Antibody Fv design against the Cupin 2 conserved barrel domain-containing protein of Dictyobacter alpinus

Target sequence: MVEELKASDQSEAQLPHYMTLSDALALAQFEDTKPHVQLISEKDDVRVVLFSFKAGQRLRDHHTSHCIIVQSVQGDLVFSTSDCTARLRPGMVLQLDAHVVHGVVAQTDAIMLLMML

Starting Fv, with heavy (H:) and light (L:) chains each numbered sequentially: VH: EVQLQQSGPELVKPGASVKISCKASGYDLDVLIIHWVKQSHGKSLEWVGYTISNTGKKGYNQKFKSKATLTLDNSSRTAYMELRSLTSEDSAVYYCVRDIFLTPGYPFAYWGQGTTLTVSS VL: DIKMTQSPSSMYASLGERVTITCKASQGIRNRLSWFQQKPGKSPKTLIYRASNLADGVPSRFSGSGSGQDYSLTISSLEYEDMGIYYCLQYDSKPYTFGAGTKLELK

This is the structural model for those sequences.
Amino acid sequence: MVEELKASDQSEAQLPHYMTLSDALALAQFEDTKPHVQLISEKDDVRVVLFSFKAGQRLRDHHTSHCIIVQSVQGDLVFSTSDCTARLRPGMVLQLDAHVVHGVVAQTDAIMLLMML
Amino acid sequence: EVQLQQSGPELVKPGASVKISCKASGYDLDVLIIHWVKQSHGKSLEWVGYTISNTGKKGYNQKFKSKATLTLDNSSRTAYMELRSLTSEDSAVYYCVRDIFLTPGYPFAYWGQGTTLTVSS
Amino acid sequence: DIKMTQSPSSMYASLGERVTITCKASQGIRNRLSWFQQKPGKSPKTLIYRASNLADGVPSRFSGSGSGQDYSLTISSLEYEDMGIYYCLQYDSKPYTFGAGTKLELK
């Protein structure tokens, strides 16, 4: 069984089938009017999502069916739920239960990972 | 409300090519994962392949790799399937199908209305 | 390719009856299985994903069960609107493959 590697059509990496490797900083792309959102890895119902924000951009309130882990790779963000706000700086790790409605606002240009488990 | 709108029915001659479109509507946050499925009259459904927005990633059922080209235009949120060198065996209803991005492990959640392709001499 | 063997190929059942349709995979598929309903002239509609999770808007009389190679779709009390063709799909390994379908008709 051959697993399809995640790559652009001209830069496919040769990695073992049990492994994927992504450079979040190199993949980051910014848009003027909204955050850029990309799925950078998916395996066995786990999704790793990369968000790239210009300062002031936000993700509207939403939820997922899975527990999520959120981490700032670069820059500062504010993460909010109906009851709570939290600042998310690089190195901080936030875990949220499934089905909890949340939103995010970038305080600076920011690069954020969100992993759906 | 999530919807997939496919282009209309096609009547084409053998040897020609056709490009079927599938436009997704809905929440802008969402990453599009679009699969294509062929349904031949009197036969079970066959998976053709998939595309993912923003990465250019795609994959094919080997049976269709020489027949179909799958693309996705991120800005218009429209997926395309081009079928080439058409024969009567390509006559079928073709569906685009969308995963729920925010619910991993849930492919094939929303189906387009189908595009009927008739290849006739 | 993983072969999905769906049984029965067709059946008749009465309103209120408990109906069970099965799919057997040629290898274990780790519950990566969906069930669809297709009515004449319509697109398939997703009923169940990941073997046992009910899709939004699907009546609770539908349920899915199974593991490994063996999976079932059950309608606890058949309604008139449940007539149609039912398909299973495995999505554990590519190419993804469908069962041949089960036509369900009311007596």

All structures and binding effects described here are computed, not measured.

The first candidate mutates H:Asp99 to Leu in CDR-H3, where the aspartate forms a salt bridge with target Arg47. The mutation is predicted to weaken the interaction greatly compared with the reference, meaning the best design so far, here the starting Fv. No reliable bound structure emerges. Leucine cannot pair with arginine, so the loss of charge complementarity is the likely cause.

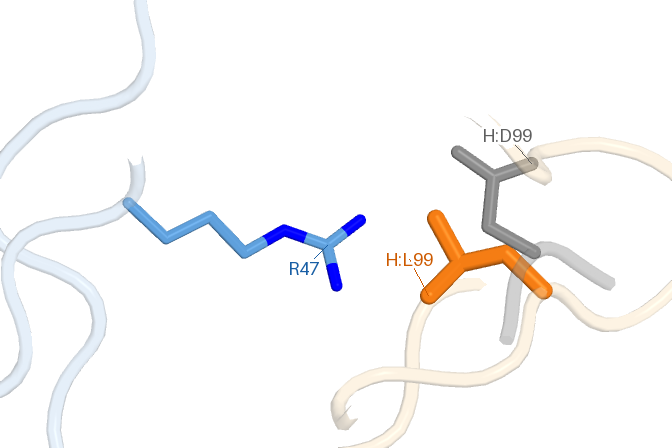
H:Asp99 to Leu beside target Arg47, with the old side chain in gray, the new one in orange and the target in blue. The close-ups each come from a single predicted structure, whose polar contacts are dashed; some don't hold up in repeat predictions, and the text doesn't count them.

The next candidate mutates L:Arg32 to Gln in CDR-L1, where the arginine makes a salt bridge with target Asp45. Predicted binding shows essentially no change, and the reference stays. Glutamine only grazes Asp45. The bridge may be dispensable because L:Arg50 also pairs with that aspartate in the reference.

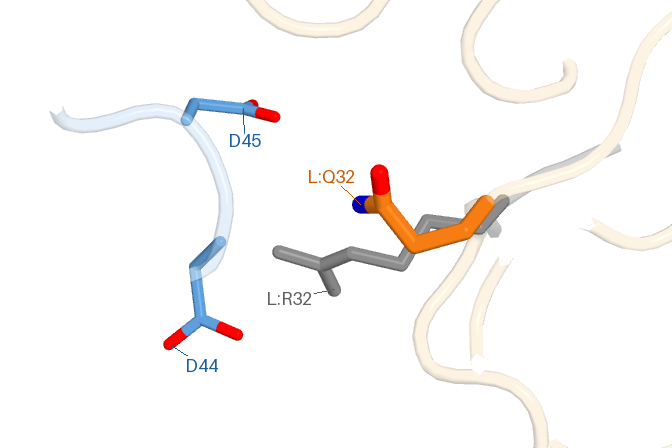
L:Arg32 to Gln, with target Asp44 and Asp45.

In CDR-H3, H:Thr103 rests against target Ser65 and hydrogen bonds to it. The H:Thr103 to Val variant is predicted to bind about as well as the reference and is not adopted. Valine, similar in shape but without a hydroxyl, keeps the packing and loses the hydrogen bond, which suggests that threonine's bond adds little.

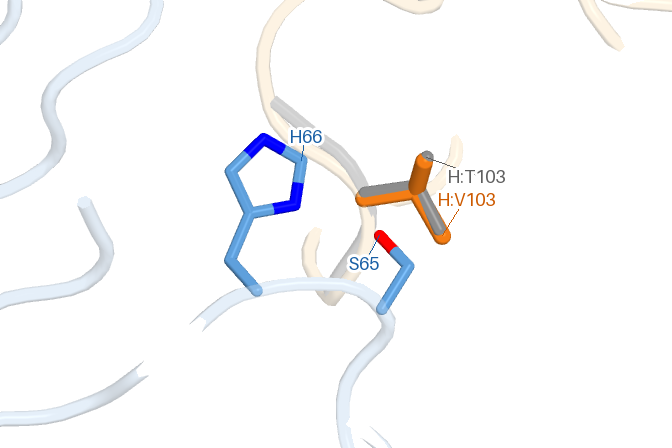
H:Thr103 to Val, with target Ser65 and His66.

Another candidate combines H:Asp99 to Leu with L:Arg50 to Leu in CDR-L2. The original residues form salt bridges with target Arg47 and Asp45, respectively. The pair is expected to make the Fv a much looser binder, and the model cannot place it on the target with confidence. The heavy-chain mutation does this by itself, so the cost of losing L:Arg50 remains unknown.

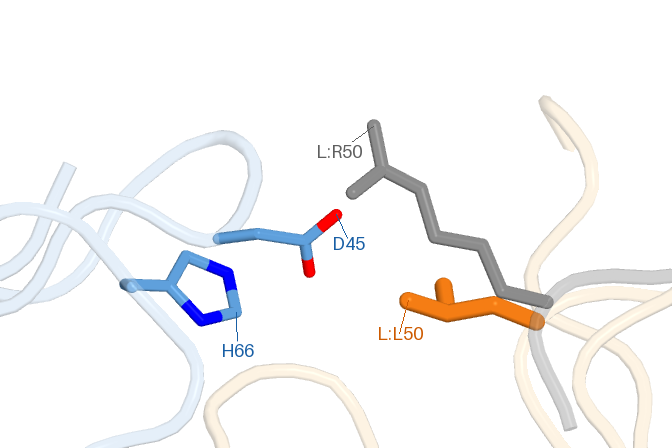
L:Arg50 to Leu, with target Asp45 and His66.

H:Lys57 to Gln alters a CDR-H2 residue with no lasting target contact. The mutation leaves the predicted interaction much as it is, and the reference is retained. Glutamine just brushes target Leu39, so the position seems too peripheral for its charge to matter.

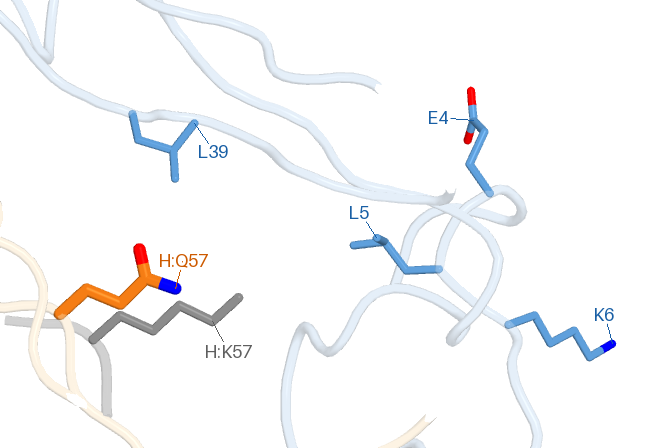
H:Lys57 to Gln, with target Glu4, Leu5, Lys6 and Leu39.

H:Gly56 to Pro changes the neighboring CDR-H2 residue, which also makes no persistent contact. The computed effect is an increase in binding, and this candidate becomes the reference. Proline stays clear of the target too, so contacts do not explain the gain. Its ring restricts the backbone and may steady the loop that carries H:Asn54 to the target.

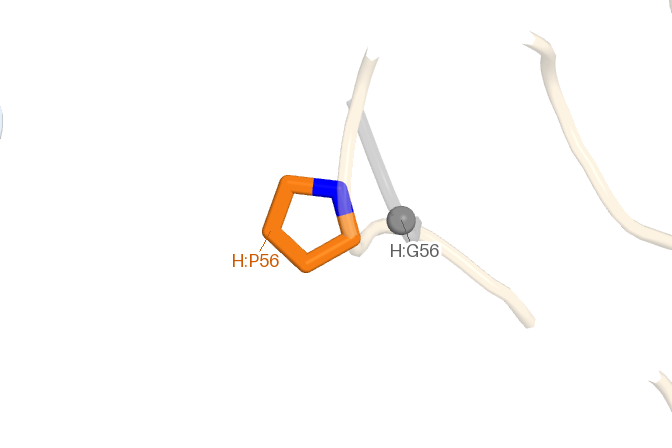
H:Gly56 to Pro, with no target residue near enough to be drawn.

The next candidate pairs H:Tyr27 to Thr in CDR-H1 with H:Leu102 to Gln in CDR-H3. The tyrosine lightly touches target His62, while the leucine lies against target Thr64 and shares a main-chain hydrogen bond with Ser65. The variant is modelled to bind about as well as the reference, and neither mutation is kept.

Threonine has no stable contact. Glutamine loses the Thr64 packing but keeps the main-chain bond, and its backbone gains further hydrogen bonding to Ser65. Elsewhere, H:Asp28 settles against target Lys34 and H:Thr103 stops packing against Ser65. These gains and losses may simply cancel.

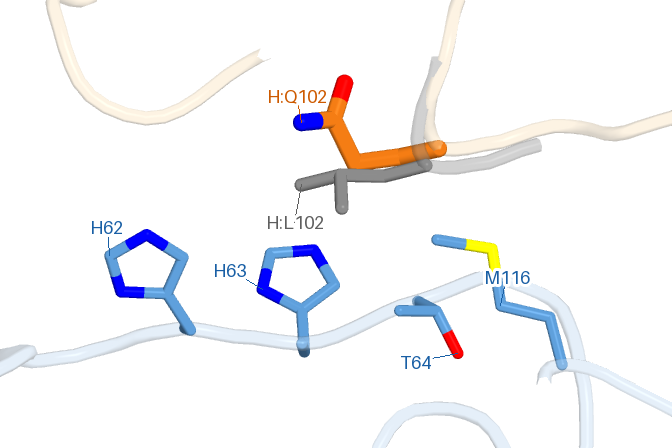
H:Leu102 to Gln, with target His62, His63, Thr64 and Met116.

H:Gly105 to Arg puts a long, positive side chain at a CDR-H3 position that only skims target Asp45. The Fv is predicted to become a far looser binder, with no dependable bound arrangement, and the reference stays. Although Asp45 offers an opposite charge, there is probably too little room, and target Arg47 is nearby. The loop may also need glycine's backbone freedom.

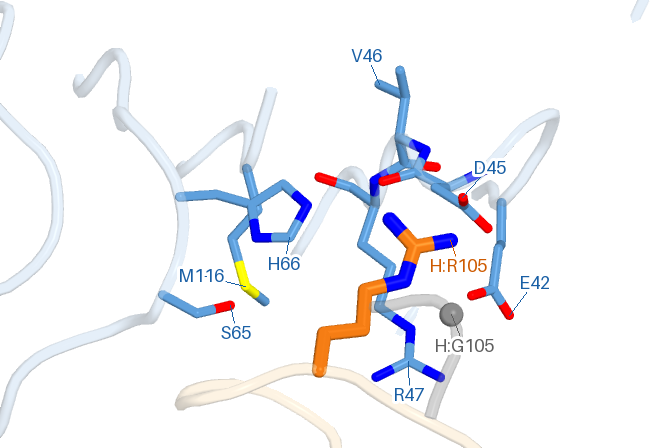
H:Gly105 to Arg laid onto the reference's pose, with target Glu42, Asp45, Val46, Arg47, Ser65, His66 and Met116.

L:Arg30 to Tyr replaces a CDR-L1 residue that forms a salt bridge with target Asp44. The mutation weakens the predicted interaction and is dropped. Tyrosine finds no consistent contact. This acidic loop apparently favors a long, positive partner over a neutral ring.

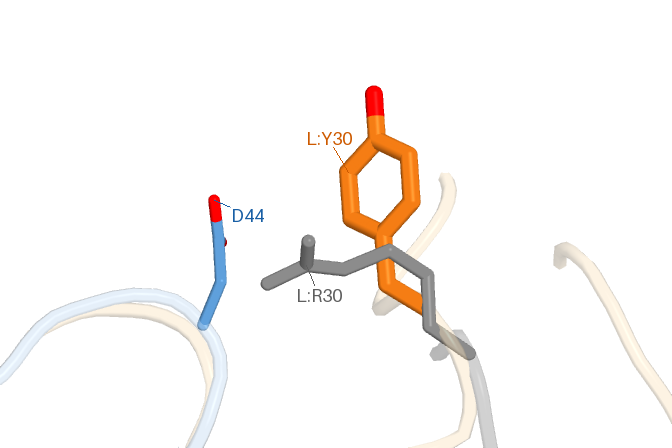
L:Arg30 to Tyr, with target Asp44.

A further candidate combines H:Leu29 to Met in CDR-H1 with H:Thr103 to Asp in CDR-H3. In the current reference, the leucine sits against target Leu59 and the threonine against target Ser65. The predicted change in binding is an increase, and both mutations are carried forward.

Methionine keeps Leu59 and also reaches target Pro35 and Arg60, while aspartate both packs against Ser65 and hydrogen bonds to it. In addition, H:Tyr27 gains hydrogen bonds to target His62 and the backbone of Arg60, and H:Leu102 meets His62. The longer, flexible methionine may fit its site better, and the carboxylate is a good acceptor for a serine hydroxyl, but neither mutation is tested alone.

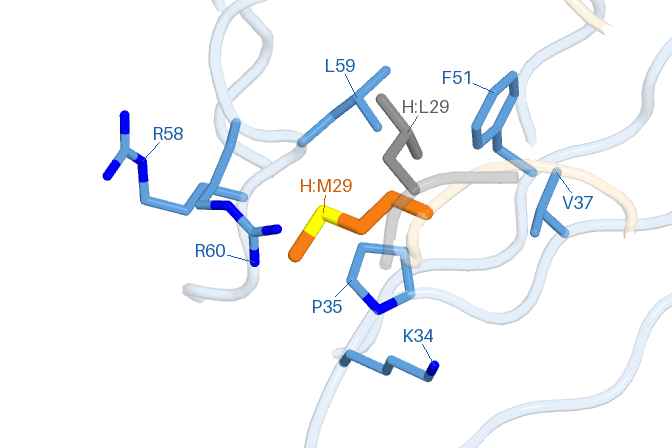
H:Leu29 to Met, with target Lys34, Pro35, Val37, Phe51, Arg58, Leu59 and Arg60.

H:Asn54 to Thr comes together with H:Asp103 to Tyr. The CDR-H2 asparagine rests on target His36 and hydrogen bonds to the backbone of Val37, and the aspartate contacts Ser65 as just described. This variant is predicted to bind far worse, yields no trustworthy complex and is discarded. Threonine may be too short to reach the Val37 backbone, or tyrosine too bulky for a site that accepts smaller residues. Either or both could be responsible.

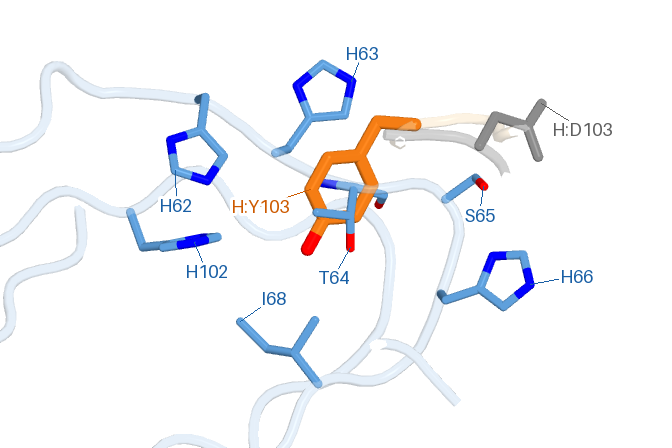
H:Asp103 to Tyr laid onto the reference's pose, with target His62, His63, Thr64, Ser65, His66, Ile68 and His102.

The next candidate mutates H:Phe101 to Tyr and L:Arg32 to Lys. The CDR-H3 phenylalanine nestles among target Leu39, Arg47, Val49 and Met116, with its backbone hydrogen bonded to Arg47, and the arginine pairs with target Asp45. Together the mutations are expected to make a much looser binder, so the reference stands.

Lysine preserves the salt bridge, and tyrosine keeps the ring's contacts except Met116. H:Tyr27 loses its hydrogen bonds to Arg60 and His62, and contact with target Thr64 passes from H:Leu102 to H:Asp103. Since L:Arg32 tolerates glutamine in an earlier design, the likelier cause is a hydroxyl entering a largely nonpolar pocket, though this candidate cannot separate the two.

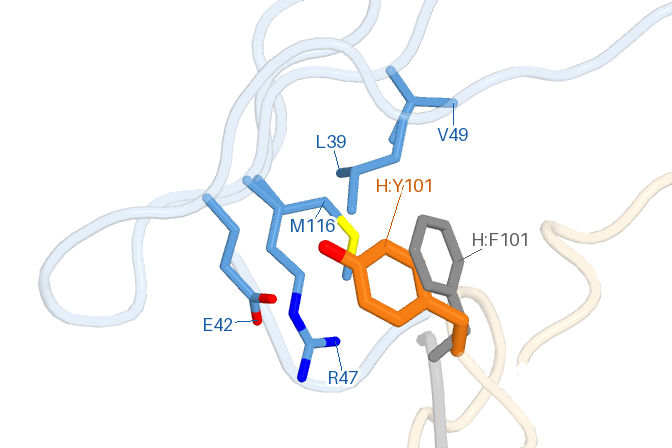
H:Phe101 to Tyr, with target Leu39, Glu42, Arg47, Val49 and Met116.

H:Ile33 to Asn changes a CDR-H1 residue in only glancing contact with target Leu39 and Arg47. The mutation greatly weakens the predicted interaction, leaves the binding mode uncertain and is not kept. Such light contacts hardly explain the loss. Isoleucine may support the surrounding loops or shelter the area around Arg47 in a way that polar asparagine cannot.

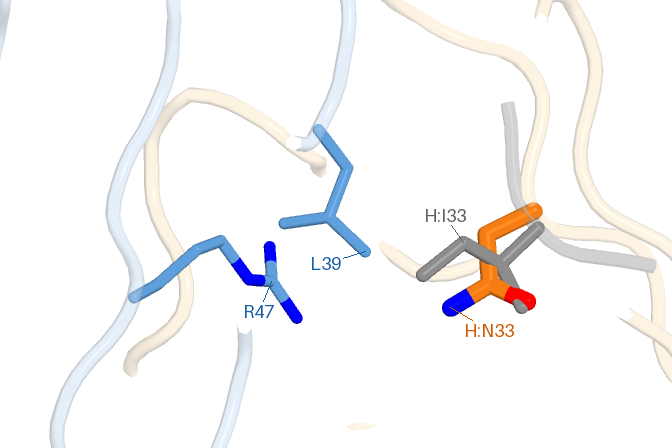
H:Ile33 to Asn, with target Leu39 and Arg47.

H:Ile100 to Gly removes a CDR-H3 side chain between H:Asp99 and H:Phe101, from a residue that now makes only marginal contact with target Arg47. Computed binding increases, and the candidate becomes the reference. Glycine's contact with Arg47 is just as faint, so no new interaction accounts for the gain. Shedding a branched side chain may relieve strain and let its neighbors settle.

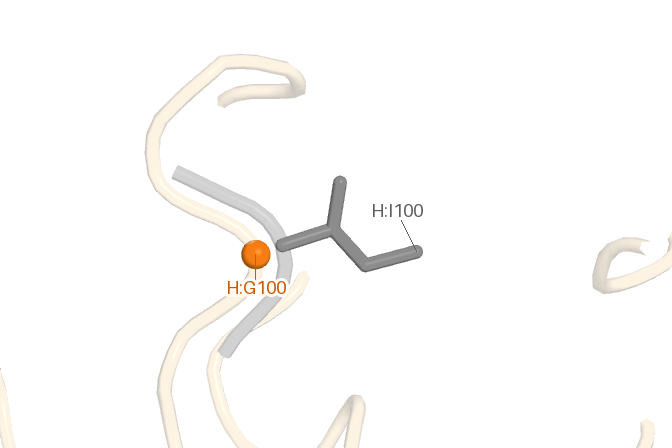
H:Ile100 to Gly, with no target residue near enough to be drawn.

H:Tyr50 to Trp enlarges a CDR-H2 ring that has no regular contact with the target. The variant is predicted to bind about as well as the reference and is not adopted. Tryptophan does not engage the target either. Nearby H:Ile52 comes to lie against target Leu39, apparently with little net benefit.

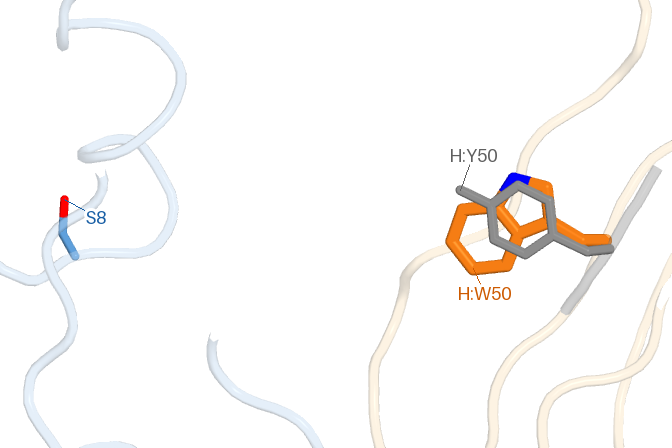
H:Tyr50 to Trp, with target Ser8.

H:Phe101 to Asn replaces the ring that sits among target Leu39, Arg47, Val49 and Met116, where the residue's backbone also bonds to Arg47. The mutation is predicted to make the Fv a far looser binder, with no convincing docked structure, and the reference holds. A small, polar amide probably cannot fill this hydrophobic pocket, in keeping with the poor result for the candidate with tyrosine here.

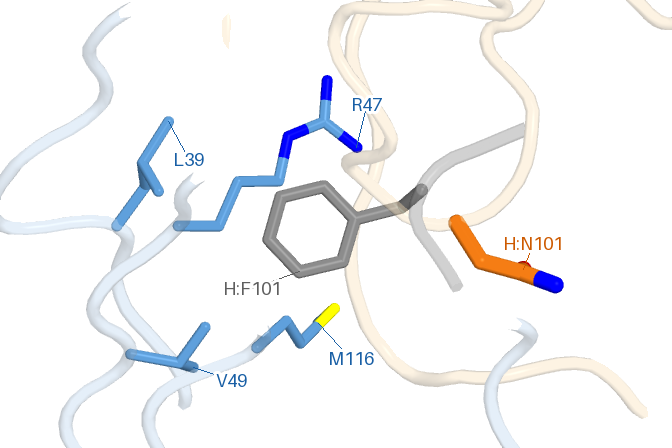
H:Phe101 to Asn laid onto the reference's pose, with target Leu39, Arg47, Val49 and Met116.

The best design overall carries H:Leu29 to Met, H:Gly56 to Pro, H:Ile100 to Gly and H:Thr103 to Asp, with the light chain unchanged. It is predicted to bind far better than the starting Fv, and its interface is modelled with confidence.

Final sequence: VH: EVQLQQSGPELVKPGASVKISCKASGYDMDVLIIHWVKQSHGKSLEWVGYTISNTPKKGYNQKFKSKATLTLDNSSRTAYMELRSLTSEDSAVYYCVRDGFLDPGYPFAYWGQGTTLTVSS VL: DIKMTQSPSSMYASLGERVTITCKASQGIRNRLSWFQQKPGKSPKTLIYRASNLADGVPSRFSGSGSGQDYSLTISSLEYEDMGIYYCLQYDSKPYTFGAGTKLELK

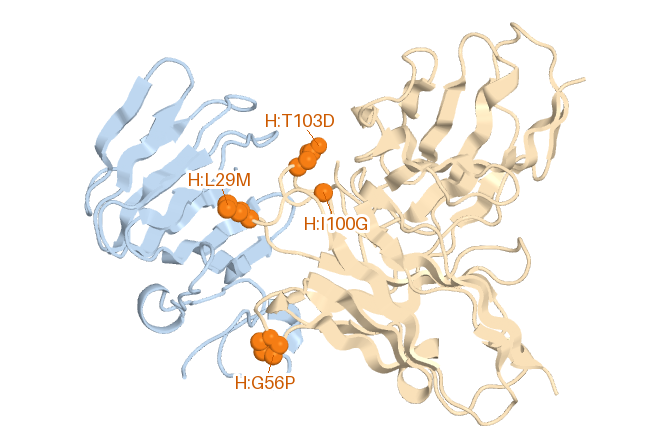
The whole final complex, with the target in pale blue, the Fv in pale orange and the side chains that differ from the start as orange spheres.

The predictions favor a binder centered on target Arg47 and the hydrophobic pocket it borders with Leu39, Val49 and Met116. That means an acidic side chain at H:99 and a nonpolar aromatic ring at H:101, with H:Pro104 lying alongside against target Asp45, Arg47, His66 and Met116. They also favor a positive residue at L:30 for target Asp44, while the charge at L:32 appears less important.

Around this core, they favor methionine at H:29, against target Pro35, Leu59 and Arg60, in combination with aspartate at H:103 for target Ser65. The best model also retains H:Tyr27 at target Arg60 and His62, H:Asn54 at the Val37 backbone and H:Leu102 at the Ser65 backbone, though none is tested alone. Proline at H:56 and glycine at H:100 are favored without adding contacts of their own, probably through loop shape.

The changes to avoid, according to the predictions, are removing the charge at H:99 or L:30, putting a polar residue at H:33 or H:101, and placing a large, positive side chain at H:105. Threonine at H:54 together with tyrosine at H:103 is also disfavored.